The target is the minor allergen Can f 2-like protein from Leporidae.

Target sequence: MRVLLLTVGLALLCHRLQAQGQQASALSGSWYTGAQASNNSAFLRPGGPFRVYVDTLDIIDGNMHAVLLLREDGQCKRVSVTAFKTDVEGEFLLDFRGHSKLYVVEAEPDSFLVLYKINQYEGQTSVLAELLVREPVTQDRILARFGSICEELGLSREQILLLDHKDRCQELRTGTPETGN

Starting binder sequence: DPAVRAVLEEFRINPVARVNFGRTLRAEFVDGEGGFSPETRARLRAIAAAALEEAGDLFLPRNRRLLRRVVRQQ

Predicted complex (target, then binder):
């Protein structure tokens, strides 16, 4: 069972990275959270446990080190988390607001990254699809691709929350110039 | 086949497994890019056939068409 699933997952992920001539470390660097979708919409409300924004990813020894931004009690905060790789290619274990299996579903390392999370939190199982993008504004083609992926994952397009023009704790991002405006 | 049954159960609980399966089938059987052994190709076809028979409702129409195409390409 796991061997067959590893073969399927490995072929897909290796094929994508080989086609780009890159390794998983190409996912490192700055990201914006462009959109989120969940079967638990209450968790995506402002201040909700899944309403978090990626600032950076750093792939070290195959583990995903993320700096997350979130608003808690009216204040934006920076939180560092690590998703640990498993024997299944593209699968990670993450302990943050519960226990999650995290999957890399699709990546264009210079453009976007789609993650899917199956989370156990306070006795509930919930799922979350996340669209990370390299630019602050999500291109229409990328958002359309995310919608298609969400449908394949069993989420509807109506469950997608676009974050481009919402609070994403942008004042905490590394390297953002301070302005007097 | 217990291995095939286990994959079908994973498809029910993990939609990423279904997405990855569809992409693997397309890469191997449509685009010619997978490079799997004949044994692995046979296993992929067996899973596709079982999925059509017992779990077809889990797949979107375009992915069901892919499953049918793969099964018929013997």
């Amino acid at each position: 069972m796991r061997v067959l699933l590893l073969t399927v997952g490995l072929a897909l992920l290796c094929h994508r990275l080989q086609a780009q001539g890159q390794q998983a470390s190409a996912l490192s660097g700055s990201w914006y959270t462009g959109a989120q979708a969940s079967n638990n919409s209450a968790f995506l409300r402002p201040g909700g446990p899944f309403r978090v924004y990626v600032d950076t990813l750093d792939i070290i020894d195959g583990n995903m080190h993320a700096v997350l931004l979130l608003r808690e009690d009216g204040q934006c905060k920076r939180v560092s988390v690590t998703a640990f790789k498993t024997d299944v290619e593209g699968e990670f274990l993450l302990d943050f607001r519960g226990h999650s299996k995290l999957y890399v579903v699709e990546a264009e390392p210079d453009s976007f990254l789609v993650l899917y999370k199956i989370n156990q939190y306070e006795g509930q199982t919930s799922v979350l699809a996340e669209l990370l993008v390299r630019e602050p504004v999500t291109q229409d083609r990328i958002l359309a691709r995310f919608g298609s992926i969400c449908e394949e994952l069993g989420l509807s397009r109506e469950q997608i929350l676009l974050l481009d023009h919402k609070d994403r704790c942008q004042e905490l991002r590394t390297g953002t110039p301070e302005t007097g405006n | 086949d217990p291995a095939v049954r286990a994959v079908l159960e994973e498809f029910r609980i993990n939609p990423v497994a279904r997405v990855n399966f569809g992409r693997t089938l397309r890469a191997e059987f449509v685009d010619g890019e997978g490079g799997f052994s004949p044994e692995t190709r046979a296993r992929l076809r067996a899973i596709a056939a079982a999925a059509l028979e017992e779990a077809g409702d889990l797949f979107l129409p375009r992915n069901r068409r892919l499953l049918r195409r793969v099964v018929r390409q013997q």

Every structure and outcome described here comes from computational prediction, and none from a binding experiment.

## Mutant 1: N20F

The change N20F, in the binder's second helix, ranks higher than the starting design. The asparagine only grazes target L12, whereas the phenylalanine rests against V105 in a target strand, and the binder settles into a different position. A large nonpolar ring probably suits this valine-bearing surface better than a small amide that prefers hydrogen-bonding partners. The mutant becomes the running best.

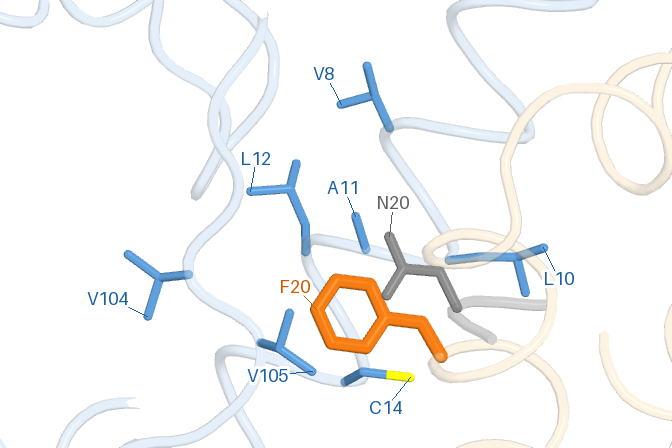
N20F is shown near target L12 and V105, with the old side chain in gray, the new one in orange and target residues in blue. These views use one predicted model apiece and draw its polar contacts as dashes; some don't hold up in repeat predictions, and the text doesn't count them.

## Mutant 2: R5Q

Replacing R5 with glutamine in the binder's first helix leaves the ranking about the same. Neither side chain keeps up a contact with the target, so removing the positive charge takes away no lasting interaction. The running best keeps its arginine.

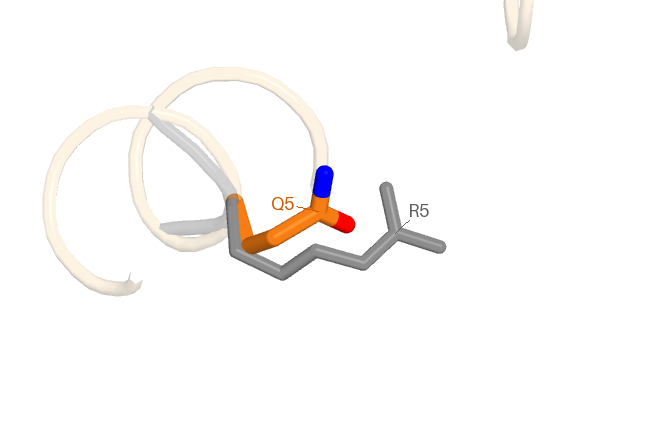
R5Q is shown with the old binder laid onto the new pose, and no target residue is near enough to draw.

## Mutant 3: E10Y

E10Y, also in the first helix, gives a poorer predicted binder. The glutamate has no regular partner on the target, while the tyrosine lies against target L6 and L10. The binder moves, bringing its A3 against target L5 and its F20 against target L17.

These added nonpolar contacts look favorable and do not explain the decline. A longer set of contacts need not mean a better complex, especially when the whole binder has moved. The change is dropped.

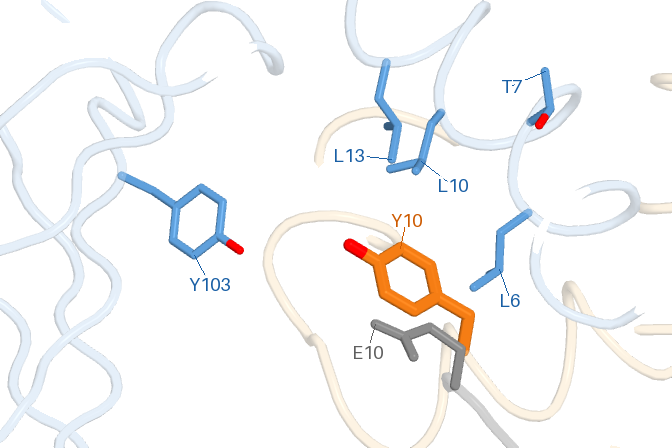
E10Y is shown with target L6, T7, L10, L13 and Y103.

## Mutant 4: A3I

With A3I, near the start of the first helix, the design ranks far lower. The alanine makes no persistent contact with the target, and the isoleucine mutant cannot be placed reliably, so there are no new contacts to compare. A bulkier, β-branched side chain might crowd its neighbors or favor the helix less than alanine does, but this is conjecture. A3 stays.

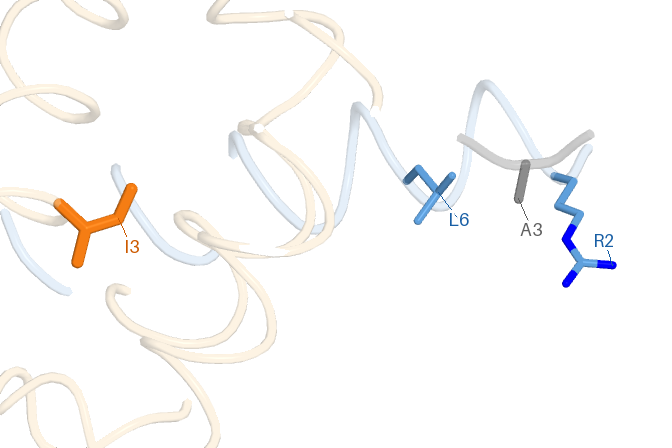
A3I is shown beside target R2 and L6, with the mutant laid onto the earlier design's pose.

## Mutant 5: G22V

G22V, in the second helix, is predicted to be helpful. Neither the glycine nor the valine holds a contact with the target, but the binder repositions, and its loop residue N14 comes to lie against target Y103.

The benefit is therefore likely to be indirect. Glycine leaves a backbone unusually flexible, and replacing it may steady the helix that presents V16, V19 and F20 to the target. The running best now carries N20F and G22V.

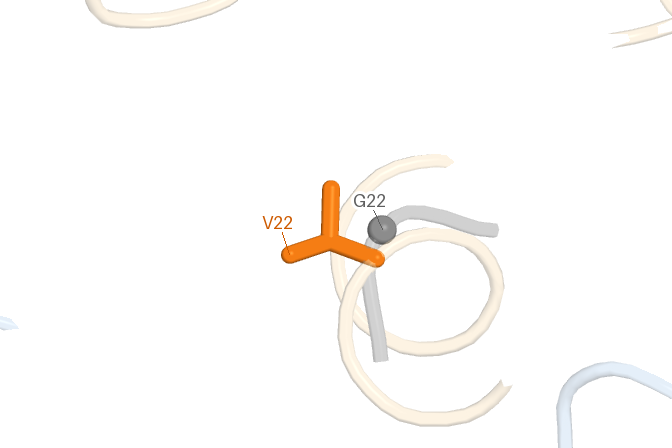
G22V is shown with no target residue close enough to be drawn.

## Mutant 6: E10Y

E10Y is now made in the design that carries V22, and it ranks about level with the running best. The glutamate again lacks a consistent partner, and this time the tyrosine merely brushes target Y103. As the binder shifts, its N14 loses its packing against that same residue.

The change that was harmful before is thus predicted to be harmless here, a sign that an effect can depend on the surrounding sequence and pose. Tyrosine offers no advantage in either setting, and E10 is retained.

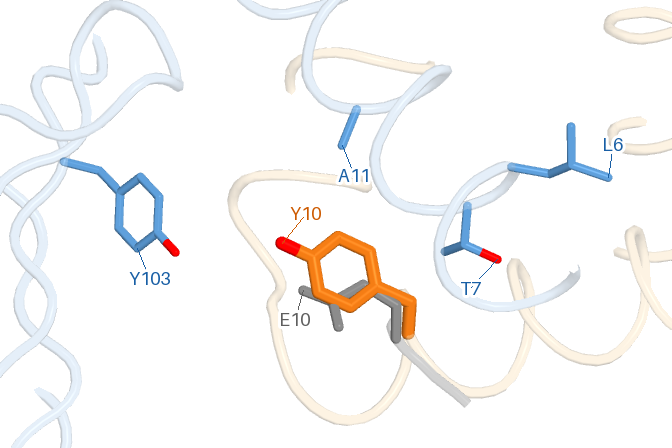
E10Y is shown with target L6, T7, A11 and Y103.

## Mutant 7: V7I

Lengthening V7 to isoleucine in the first helix makes no appreciable difference to the ranking. The valine does not reliably reach the target, while the isoleucine meets target L5 in an altered pose. Isoleucine and leucine are chemically well matched, yet this contact brings no net predicted gain. The running best keeps V7.

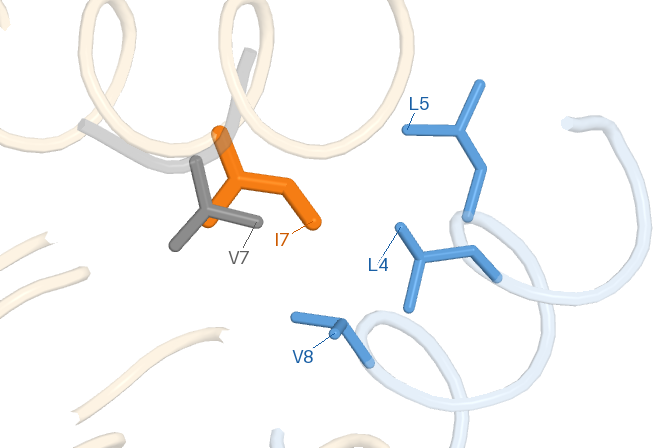
V7I is shown beside target L4, L5 and V8.

## Mutant 8: R18Q

The second-helix change R18Q is predicted to be harmful. The arginine lightly touches target E152 and L153. The glutamine keeps only a faint contact with E152, and the binder is displaced.

Although the arginine forms no salt bridge, its positive charge may be useful near the acidic pair E151 and E152 on the target. A shorter, neutral side chain would give up that attraction along with some reach. R18 remains.

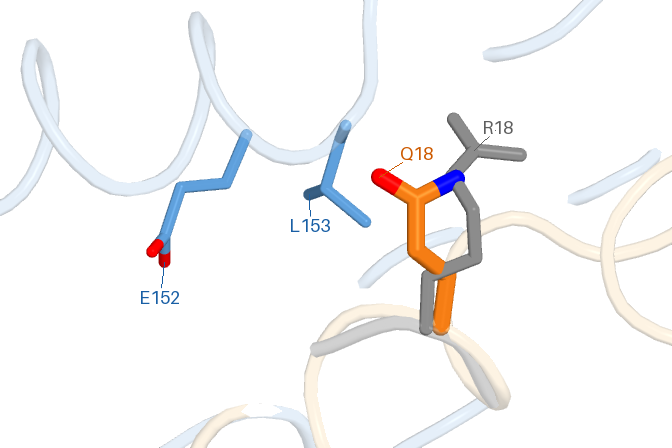
R18Q is shown next to target E152 and L153.

## Mutant 9: F20H

Putting histidine in place of F20 in the second helix lowers the ranking. In the running best, the phenylalanine nestles among target L13, C14, L17 and V105. The histidine keeps only V105, and the binder sits differently.

Histidine is also aromatic, but it is smaller and more polar. Together with the gain over asparagine, this suggests that the site favors nonpolar bulk, and that a ring alone is not enough. F20 is kept.

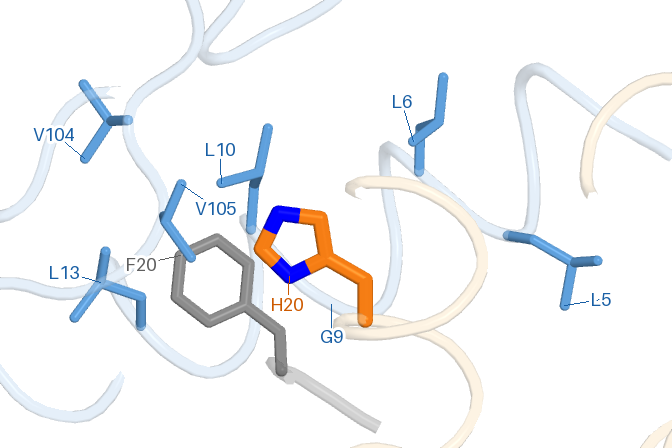
F20H is shown with target residues including L10, L13, V104 and V105.

## Mutant 10: V19A

Trimming V19 to alanine, again in the second helix, produces a much poorer predicted binder. The valine fits against E152 and L153 in a target helix, and the alanine scarcely reaches either. The binder shifts, and its N14 no longer rests on target Y103.

Valine's branched side chain can cover both the leucine and the hydrocarbon stem of the glutamate. Removing its methyl groups probably leaves a gap that loosens the fit nearby. The change is discarded.

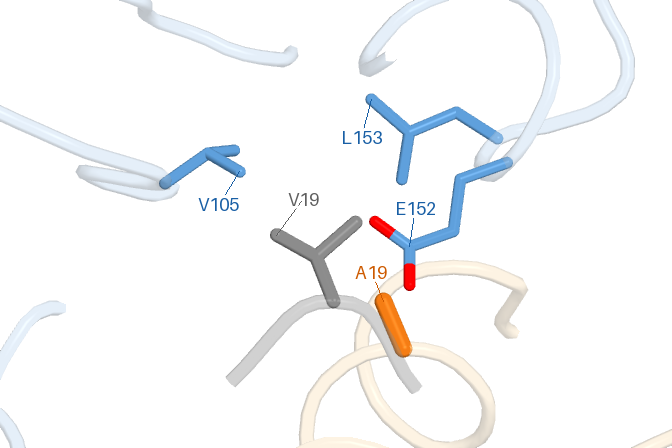
V19A is shown with target V105, E152 and L153.

## Mutant 11: V16S

V16S, early in the second helix, ranks far below the running best. The valine sits against Y103 and Y116, both on target strands. With serine in its place, the prediction finds no dependable arrangement for the complex.

Tyrosine rings offer broad surfaces for nonpolar packing. Serine is smaller than valine, and its hydroxyl is costly to bury without a partner, so the change probably removes an anchor of the interface. V16 stays in the running best.

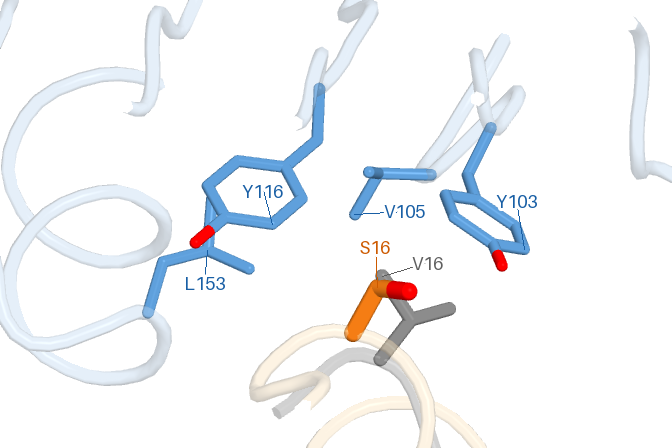
V16S is shown with target Y103, V105, Y116 and L153.

## Mutant 12: F20Q

Glutamine at binder position 20 makes a poorer predicted binder than phenylalanine does. Where the ring reaches target L13, C14, L17 and V105, the glutamine retains only L13.

Asparagine, histidine and glutamine have now each ranked below phenylalanine at this position. All are smaller and more polar, which supports the inference that a broad hydrophobic side chain is useful here, although size and polarity cannot be separated. The running best is unchanged.

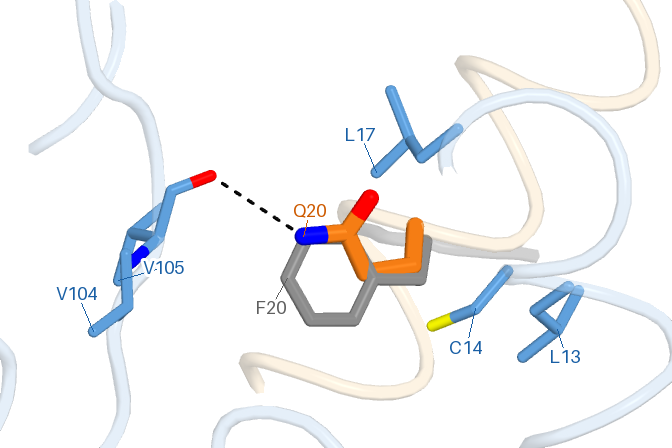
F20Q is shown among target L13, C14, L17, V104 and V105.

## Mutant 13: A17V

A17V, in the second helix, is predicted to be harmless, with about the same ranking as the running best. The alanine skims target L10, and after the binder readjusts, the valine skims target L12 instead. One marginal contact replaces another, suggesting that this position lies at the fringe of the interface. The change is not carried forward.

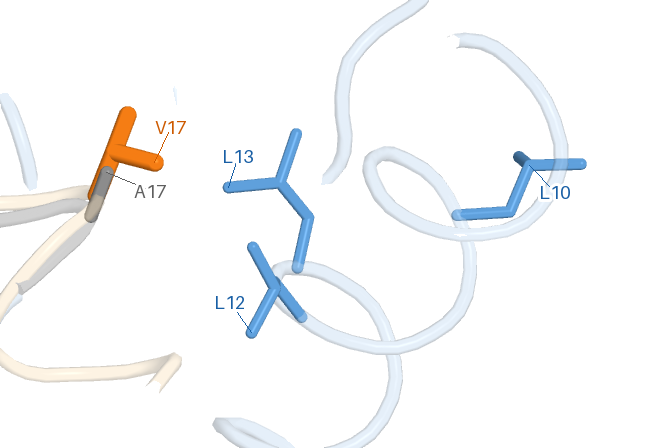
A17V is shown near target L10, L12 and L13.

## Mutant 14: L60V

L60V, in the loop before the binder's fourth helix, yields a better predicted binder. Leucine and valine both lie against target E151 and E152, so the visible differences arise elsewhere as the binder repositions. Binder V7 meets target M1, and binder E10 now contacts target R2 and forms a salt bridge with it. Binder R62 gives up its salt bridge to target E152.

The shorter side chain may let the binder seat itself in a way that engages the target's N-terminus while still covering the glutamate stems. The mutant becomes the running best, with V60 joining F20 and V22.

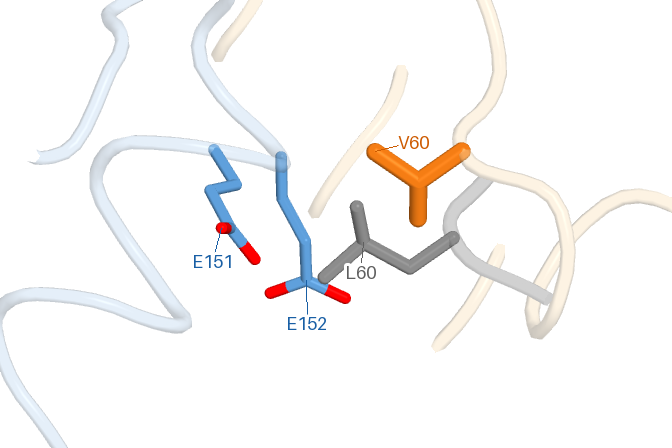
L60V is shown against target E151 and E152.

## Mutant 15: V60Y

Enlarging the same loop residue with V60Y sends the design far lower in the ranking. Like the valine, the tyrosine lies against target E151 and E152, and it adds a hydrogen bond to the backbone of E151. However, binder R62 loses its hydrogen bonds to the backbone and side chain of target S148, and binder N63 loses its hydrogen bond to target E152.

The bulky ring appears to gain its own bond at the expense of its neighbors. Valine ranks above leucine and far above tyrosine, consistent with a site that has limited room. V60 is retained.

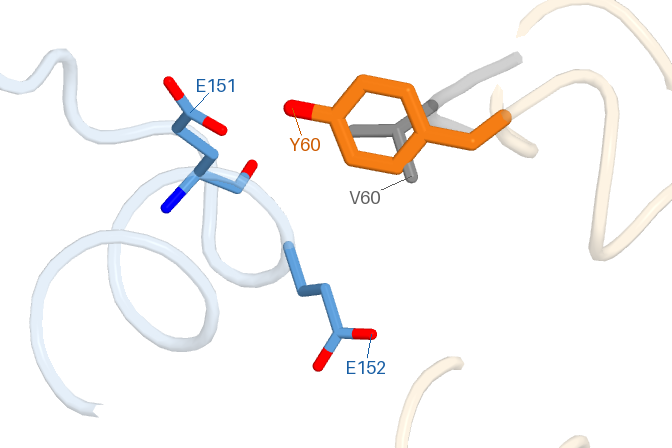
V60Y is shown against target E151 and E152.

## What the target favors

The best design combines N20F, G22V and L60V. It ranks far higher than the starting design, and its interface is predicted with confidence.

Final binder sequence: DPAVRAVLEEFRINPVARVFFVRTLRAEFVDGEGGFSPETRARLRAIAAAALEEAGDLFVPRNRRLLRRVVRQQ

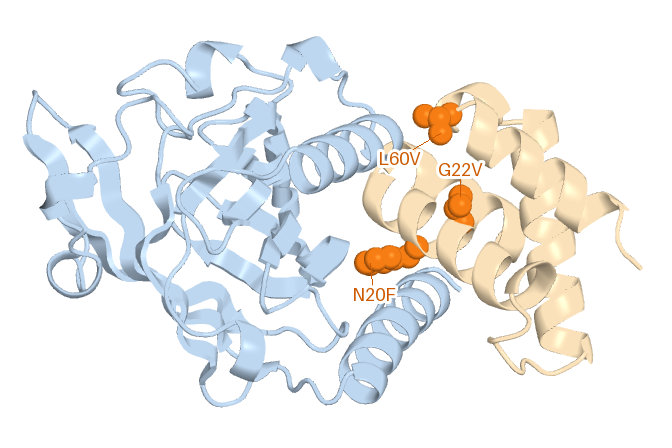
The final complex is shown with the target in pale blue, the binder in pale orange and the side chains that differ from the start as orange spheres.

The predictions favor a nonpolar face on the binder's second helix. V16 covers target Y103 and Y116, and V19 covers target E152 and L153, with binder P15 alongside against Y116 and L153. Position 20 does best with a large hydrophobic ring, though its partners vary with the pose and are target G9 and L10 in the final model. Arginine is preferred to glutamine at 18, valine to glycine at 22, and compact valine to larger residues at 60.

Polar contacts surround this core. Binder E10 pairs with target R2, N14 hydrogen-bonds to target Y103, and R23 engages target E106 and the backbone of V105. Binder R62 and N63 bond to the target helix carrying S148, E151 and E152. Binder V7, F11, F21, T24, F36 and I47 add packing around target M1, L5 and V8. Most of these supporting residues were never varied, so their individual importance is uncertain.

The predictions disfavor shrinking the valines at 16 and 19, placing polar residues at 16 or 20, crowding position 60 with tyrosine, and putting isoleucine at 3. They favor preserving the fit of the whole interface over adding an isolated contact.